# Nanobody replacements against a DUF86 domain-containing protein

Target, a DUF86 domain-containing protein from the Bacteroidota/Chlorobiota group: MSNRDNQILLAILEAIDKIFSYVQNIKNIKEFGINNQVLDASLMNFVVIGELANKLSNEFRNEITTIDWSAIKGFRNIIAHDYFGVNTEEVWQIIHNELPKLKKEIQNIVDLNGNIQRPMF

Starting nanobody (numbered sequentially, not by an antibody scheme): EVQLVESGGGLVQPGGSLRLSCVGSGRIYSIYAMGWYRQAPGQEPEFLARIDGYGSIDYADSVKGRFTISRDLAKSTVYLQMDYLKPEDTAVYYCNAKGWFLSEEAWGQGTQVTVSS

Co-folded model of the target and the binder:
Amino acid sequence: MSNRDNQILLAILEAIDKIFSYVQNIKNIKEFGINNQVLDASLMNFVVIGELANKLSNEFRNEITTIDWSAIKGFRNIIAHDYFGVNTEEVWQIIHNELPKLKKEIQNIVDLNGNIQRPMF
Amino acid sequence: EVQLVESGGGLVQPGGSLRLSCVGSGRIYSIYAMGWYRQAPGQEPEFLARIDGYGSIDYADSVKGRFTISRDLAKSTVYLQMDYLKPEDTAVYYCNAKGWFLSEEAWGQGTQVTVSS
């Protein structure tokens, strides 16, 4: 994994954590759906995640088969193309049930790169 | 986990129609996309169609215009309408589901479609 790819992964983790921070005080799906500021901030960070994933090298994406890169891009495209048709209940479920899985997998990849270093001279 | 069950296969004459169903159960909110594949004896598996959670549809060129995928969200069910069936469409048809961010997949057990006079 290149240093550039590693920095992009760290930026993705930061964007994920921003989403978690935005929703941490939202009690339920109904409250999420009526809080336009939290919703917009969350959706913008999903767009950021998709943009960052597109900047990863082809070599890296081809090596990491545990992440569905096309699905991440697809979600970003849905937000960008049909913002007002986005289902806020599904976004809430994605944030709470699916986004933690993505964070864990990216964190594992970053941790393995940090633990597997070439010997220095 | 997600479980998938296909139904609707059978024997049909050339030029006929069949409608396959695939019912999902379990952690269905984790599904980003559902789709159909087929495999004939001695052949590699072939992608046919996919529909995602927002209704975007993708078809293999080999079935465009003859096959139609659709979804009933209330029933957690995806359908494959197959028209103008040919002997070459004879295969086991599999339903597939993919998760939102990880390359997690669930597969049904398959349903046999036979096109023969």

Nothing here was measured experimentally; all structures and binding effects are computational predictions.

Trial 1. For binding to the target, F101→E was predicted to be harmful. In the starting binder, this CDR3 phenylalanine lay among target I72, F75, I94, E98, L99 and L102, and formed a backbone hydrogen bond with target D68. The variant could not be placed reliably. A carboxylate probably suited this largely hydrophobic pocket poorly, especially beside the target's acidic E98. The starting design was kept.

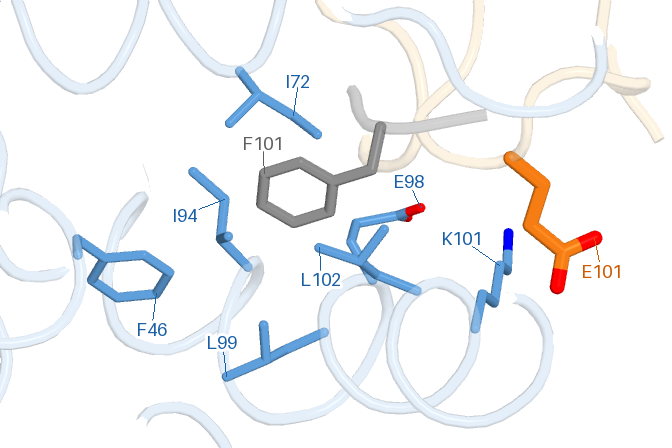
F101→E overlaid on the earlier pose near target I72, I94, E98 and L102, with the old side chain gray, the new one orange and target residues blue. Here and below, any dashes link polar atoms that lie close in one sampled model; the text counts only contacts that most of the models share.

Trial 2. The K98→H/F101→R/L102→R variant was predicted to bind less strongly than the starting design. In CDR3, K98 had formed a salt bridge with target D68, and L102 had rested against target I67, K101 and E105. No dependable binding mode emerged. Histidine, shorter and mostly neutral, would be a poor partner for D68, and the arginines put charge at two nonpolar positions. Any of these could have contributed, and none was kept.

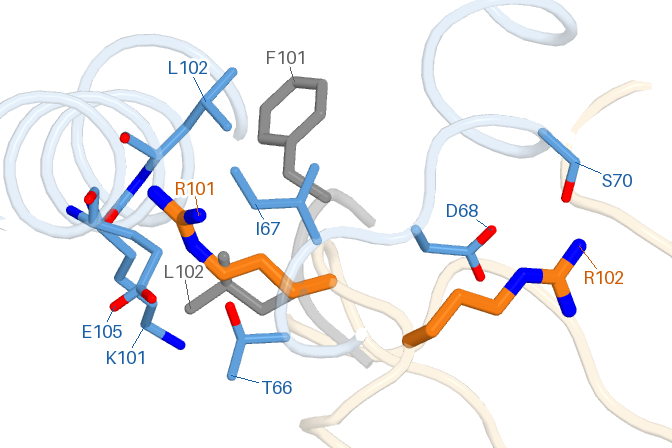
F101→R/L102→R overlaid on the earlier pose near target I67, D68, K101 and E105.

Trial 3. With S30→P/G53→V/F101→S applied to the starting binder, predicted binding went down. S30 in CDR1 had only grazed target E98, and G53 in CDR2 had no consistent contact. The variant's position on the target was uncertain. Serine would leave the F101 pocket largely empty, although proline and valine might also have constrained their loops. The starting design stayed in place.

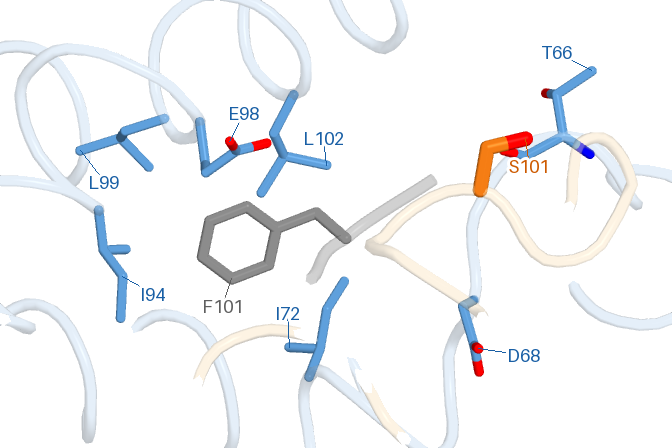
F101→S overlaid on the earlier pose near target I72, I94, L99 and L102.

Trial 4. For binding to the target, Y29→D/F101→L/L102→G was computed to be harmful. Y29 in CDR1 had leaned against target N97, and the variant had no reliable placement. Leucine kept position 101 hydrophobic but smaller, while glycine removed the neighboring side chain. Lost nonpolar surface was a plausible cause, but leucine could not be judged separately. All three replacements were dropped.

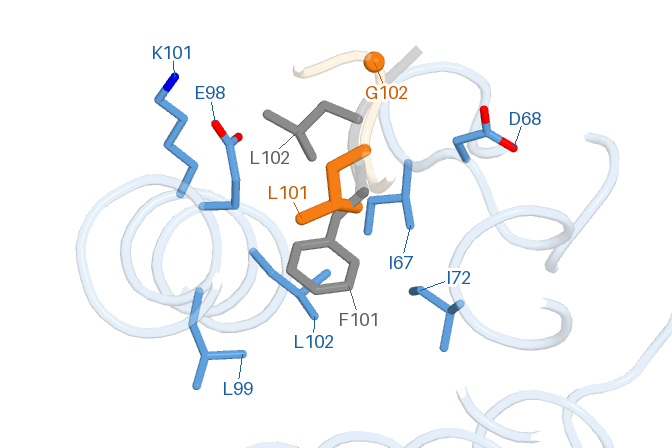
F101→L/L102→G with target I67, I72, L99 and L102.

Trial 5. The S103→T variant was predicted to bind much more strongly. In CDR3, S103 had lain against target T66, with a backbone-to-backbone hydrogen bond to it and another hydrogen bond to the backbone of target T65. Threonine kept these, added a hydrogen bond to the T66 backbone and touched target D68. Its branched side chain may have steadied the binder along this target loop while preserving the hydroxyl. In CDR1, Y29 and S30 gained hydrogen bonds to target N97 and Q93, and I31 reached target E90. The contact of binder Y32 with target A71 was lost, as was the salt bridge from binder E104 to target K101. This became the best design so far.

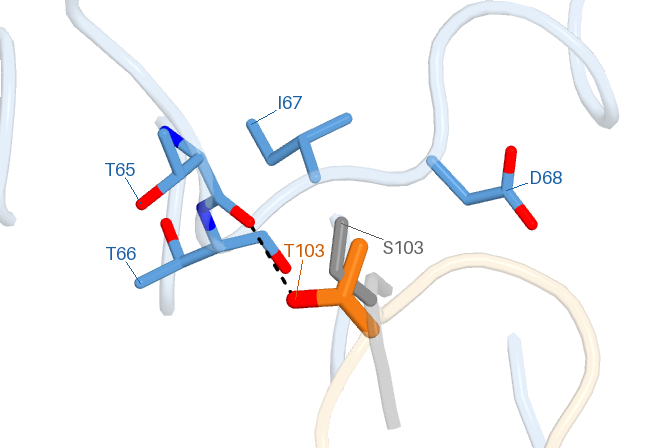
S103→T beside target T65, T66, I67 and D68.

Trial 6. When L102→V was applied to the best design so far, predicted binding fell sharply. Leucine had reached target I67, K101 and E105, whereas valine lay against target T66 and made a backbone hydrogen bond with it. The binder shifted, gaining some contacts but losing those from its Y29, S30 and I31 to target N97, Q93 and E90. The shorter side chain may have held this particular arrangement less well. Leucine was retained.

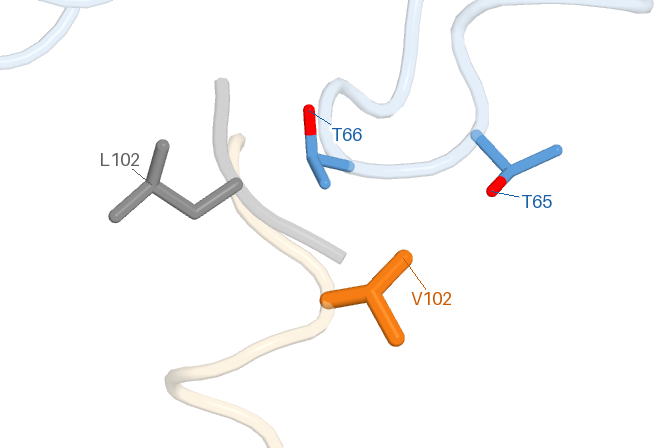
L102→V near target T65 and T66, with the old binder overlaid on the new pose.

Trial 7. For binding to the target, I31→R/Y32→W/Y54→Q was predicted to be very harmful. In CDR1, R31 gained a salt bridge with target E90 but lost isoleucine's contact with target Q93. W32 kept a hydrogen bond to target E98 but no longer nestled against it. In CDR2, Y54 had touched target I78 and hydrogen-bonded to the backbone of target F75, while Q54 made no lasting contact. Binder Y29 and S30 also lost their hydrogen bonds. The new salt bridge apparently could not offset these losses, and the variant was discarded.

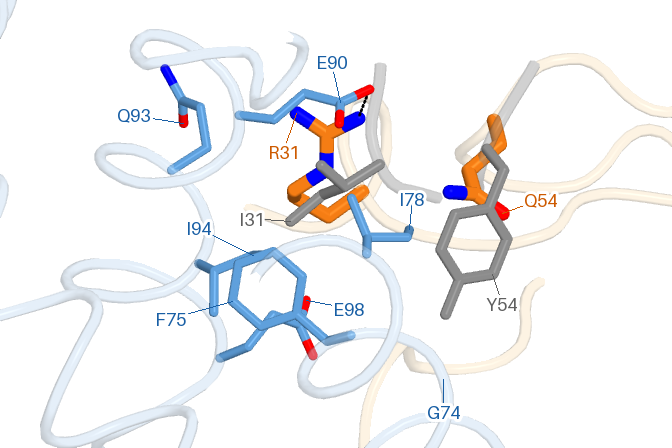
I31→R/Y54→Q with target F75, I78, E90, Q93 and I94.

Trial 8. The K98→R variant was expected to bind much less strongly than the best design so far. Arginine preserved the salt bridge with target D68. Elsewhere, binder Y54 gained contacts with target A71 and G74, while binder S30 and I31 lost theirs with target Q93. These small changes did not clearly explain so large a drop. K98 stayed.

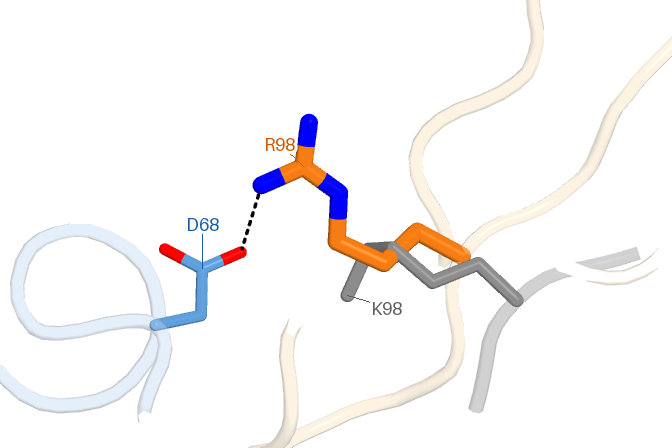
K98→R beside target D68.

Trial 9. With G99→A applied, modelled binding went down steeply. This CDR3 glycine had only brushed target E98, yet the alanine variant found no convincing placement. An effect on loop shape was possible, but the contacts offered no explanation. The replacement was dropped.

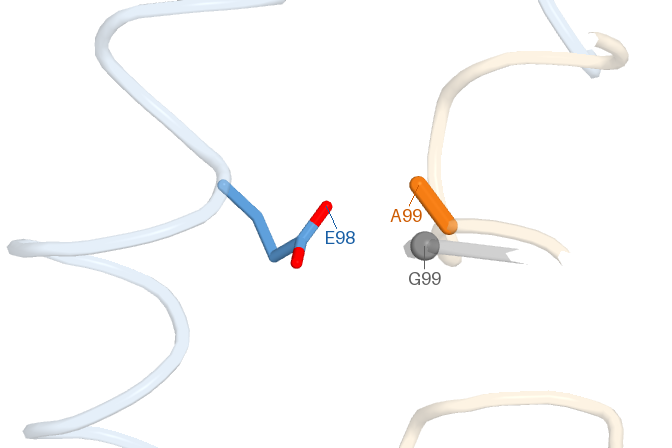
G99→A near target E98.

Trial 10. For binding to the target, K98→R/G99→I/W100→Y was predicted to be beneficial. R98 kept the salt bridge with target D68, and I99 only skimmed target E98. W100 had covered target F75, I94 and E98, with a backbone hydrogen bond to E98. Y100 lost that bond but kept the other contacts and added target A71. The binder shifted: its R27 reached target N97, its Y29 moved from N97 to target E89 and E90, and its S30 lost the bond to target Q93.

Because K98→R and G99→A had each fared badly alone, these adjacent residues probably depended on one another, and position 99 did not simply require glycine. No single replacement could be credited. All three joined T103 in the new best design so far.

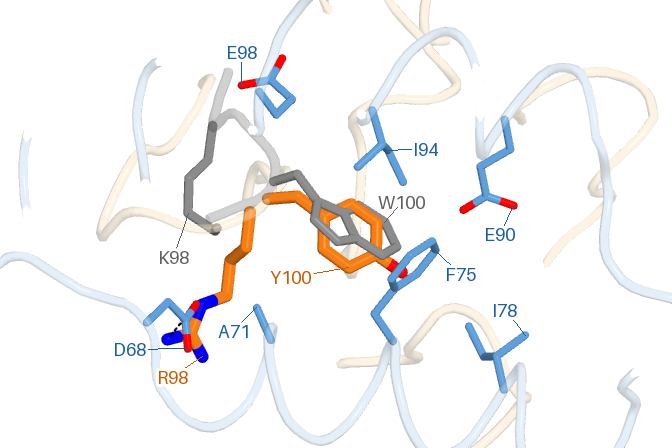
W100→Y/K98→R with target D68, A71, F75, I94 and E98.

Trial 11. The A33→S variant was predicted to bind far less strongly than the best design so far. A33 in CDR1 had no regular contact with the target, yet with serine the complex could not be modelled reliably. The added hydroxyl might have disturbed the nanobody's own loops, but the contacts gave no answer. Alanine was kept.

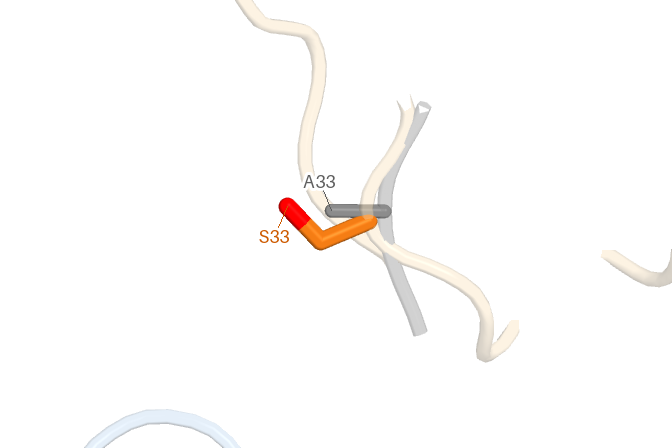
A33→S overlaid on the earlier pose, with no target residue close enough to draw.

Trial 12. When A33→S/D52→A/L102→V was applied, computed binding dropped sharply. Positions 33 and 52 (CDR2) made no consistent target contact before or after. V102 still touched target K101 and E105 but lost target I67 and L102. Binder R27 traded target N97 for a salt bridge with target E89, and binder S30 moved from target E98 to E90. A33→S was a suspect after trial 11, though the other replacements may have contributed. None was carried forward.

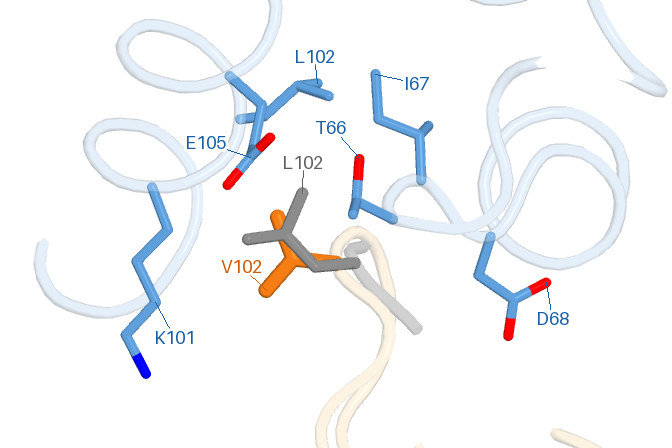
L102→V with target I67, K101, L102 and E105.

Trial 13. For binding to the target, F101→H/L102→R/T103→M was predicted to be strongly harmful. In the best design so far, F101 also reached target F46, L102 lay against target I67 and L102, and T103 hydrogen-bonded to the target's T65–T66 backbone. The variant had no trustworthy binding mode. Making two hydrophobic residues polar while removing the threonine hydroxyl probably undermined this stretch of CDR3. It was set aside.

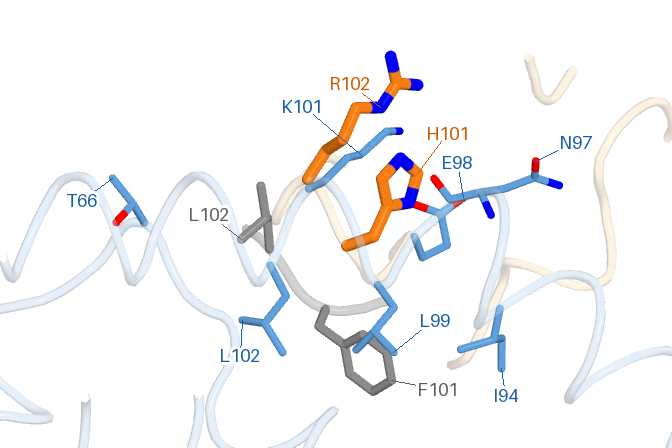
F101→H/L102→R overlaid on the earlier pose near target I94, E98, K101 and L102.

Trial 14. The I28→T/G53→S/L102→V variant was predicted to bind about as strongly as the best design so far, which it did not displace. Position 28 in CDR1 still had no stable target contact, and S53 just grazed target I78. V102 retained only target K101, while binder R27 and Y29 lost target N97 and E89, respectively. The contacts did not explain why these losses cost so little. Compared with trial 6, the result suggested that tolerance for valine depended on the surrounding sequence.

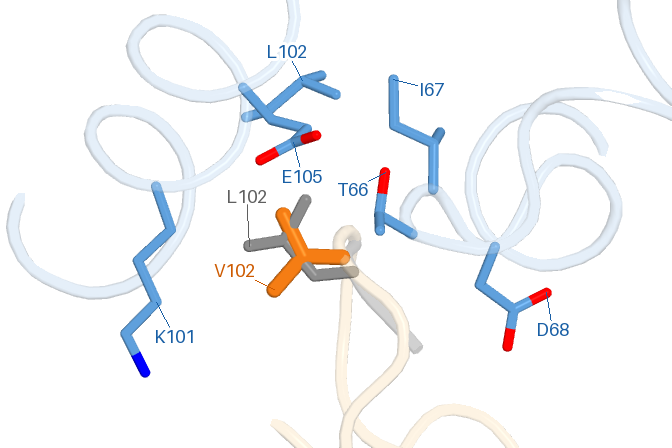
L102→V among target T66, I67, K101 and E105.

Trial 15. With I57→T applied, predicted binding went down markedly. Neither residue at this CDR2 position made a persistent target contact, so the interface did not account for the result. Isoleucine may have helped support the loop. It was retained.

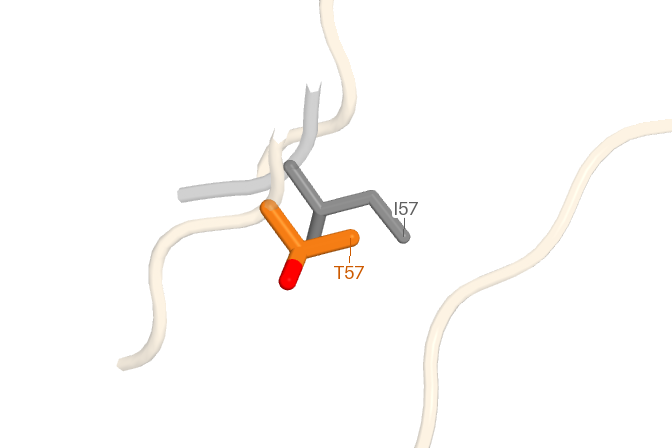
I57→T, with no target residue close enough to draw.

Trial 16. For binding to the target, Y54→N/I99→M/F101→Y was computed to be very harmful. Y54 had rested on target G74 and I78, I99 had been marginal to the interface, and F101 had occupied the hydrophobic pocket. The variant's placement was unresolved. Asparagine removed an aromatic surface, and tyrosine may have forced a hydroxyl into nonpolar surroundings, but their effects were not separated. The variant was not kept.

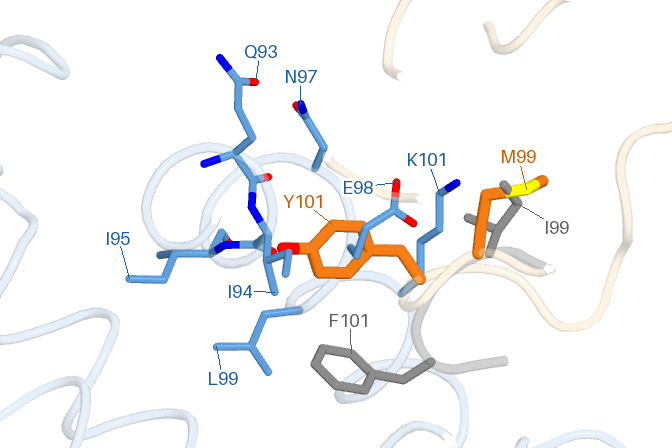
F101→Y/I99→M overlaid on the earlier pose near target I94, E98 and L99.

The best design overall came from trial 10 and carried K98→R/G99→I/W100→Y/S103→T. It was predicted to bind far better than the start, with moderate confidence in its modelled interface.

Final nanobody: EVQLVESGGGLVQPGGSLRLSCVGSGRIYSIYAMGWYRQAPGQEPEFLARIDGYGSIDYADSVKGRFTISRDLAKSTVYLQMDYLKPEDTAVYYCNARIYFLTEEAWGQGTQVTVSS

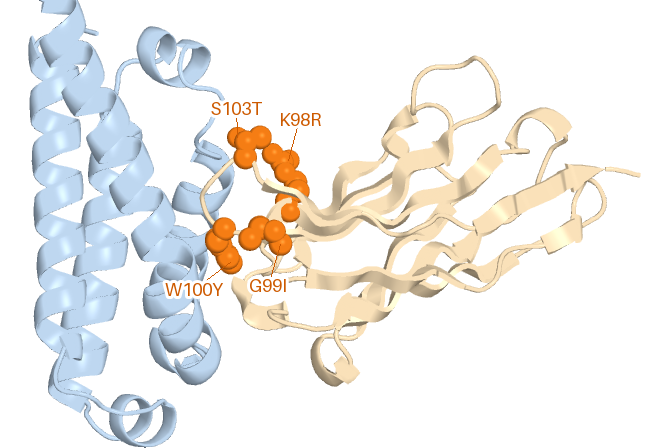
The final complex, with the target pale blue, the binder pale orange and side chains differing from the start as orange spheres.

Against this target, the predictions favored an interface centered on CDR3. They favored phenylalanine at binder position 101, in the helical pocket lined by target F46, I72, F75, I94 and L102. Every variant that replaced it fared worse, though only glutamate was tested alone. Leucine was the safest choice at 102, and threonine at 103, along the target's T65–D68 loop, gave the one improvement attributable to a single replacement. The favored designs had a positive charge at 98 facing target D68 and an aromatic ring at 100 over target F75 and I94, with R98, I99 and Y100 best adopted together. Around this core, binder Y29, Y32 and Y54 supplied aromatic contacts, while R27 and S30 hydrogen-bonded to target N97 and E98.

The predictions argued against charged or polar replacements at 101 and 102, and against giving up aromatic contacts for an extra salt bridge. They also discouraged polar replacements at binder A33 and I57, which mattered even without touching the target.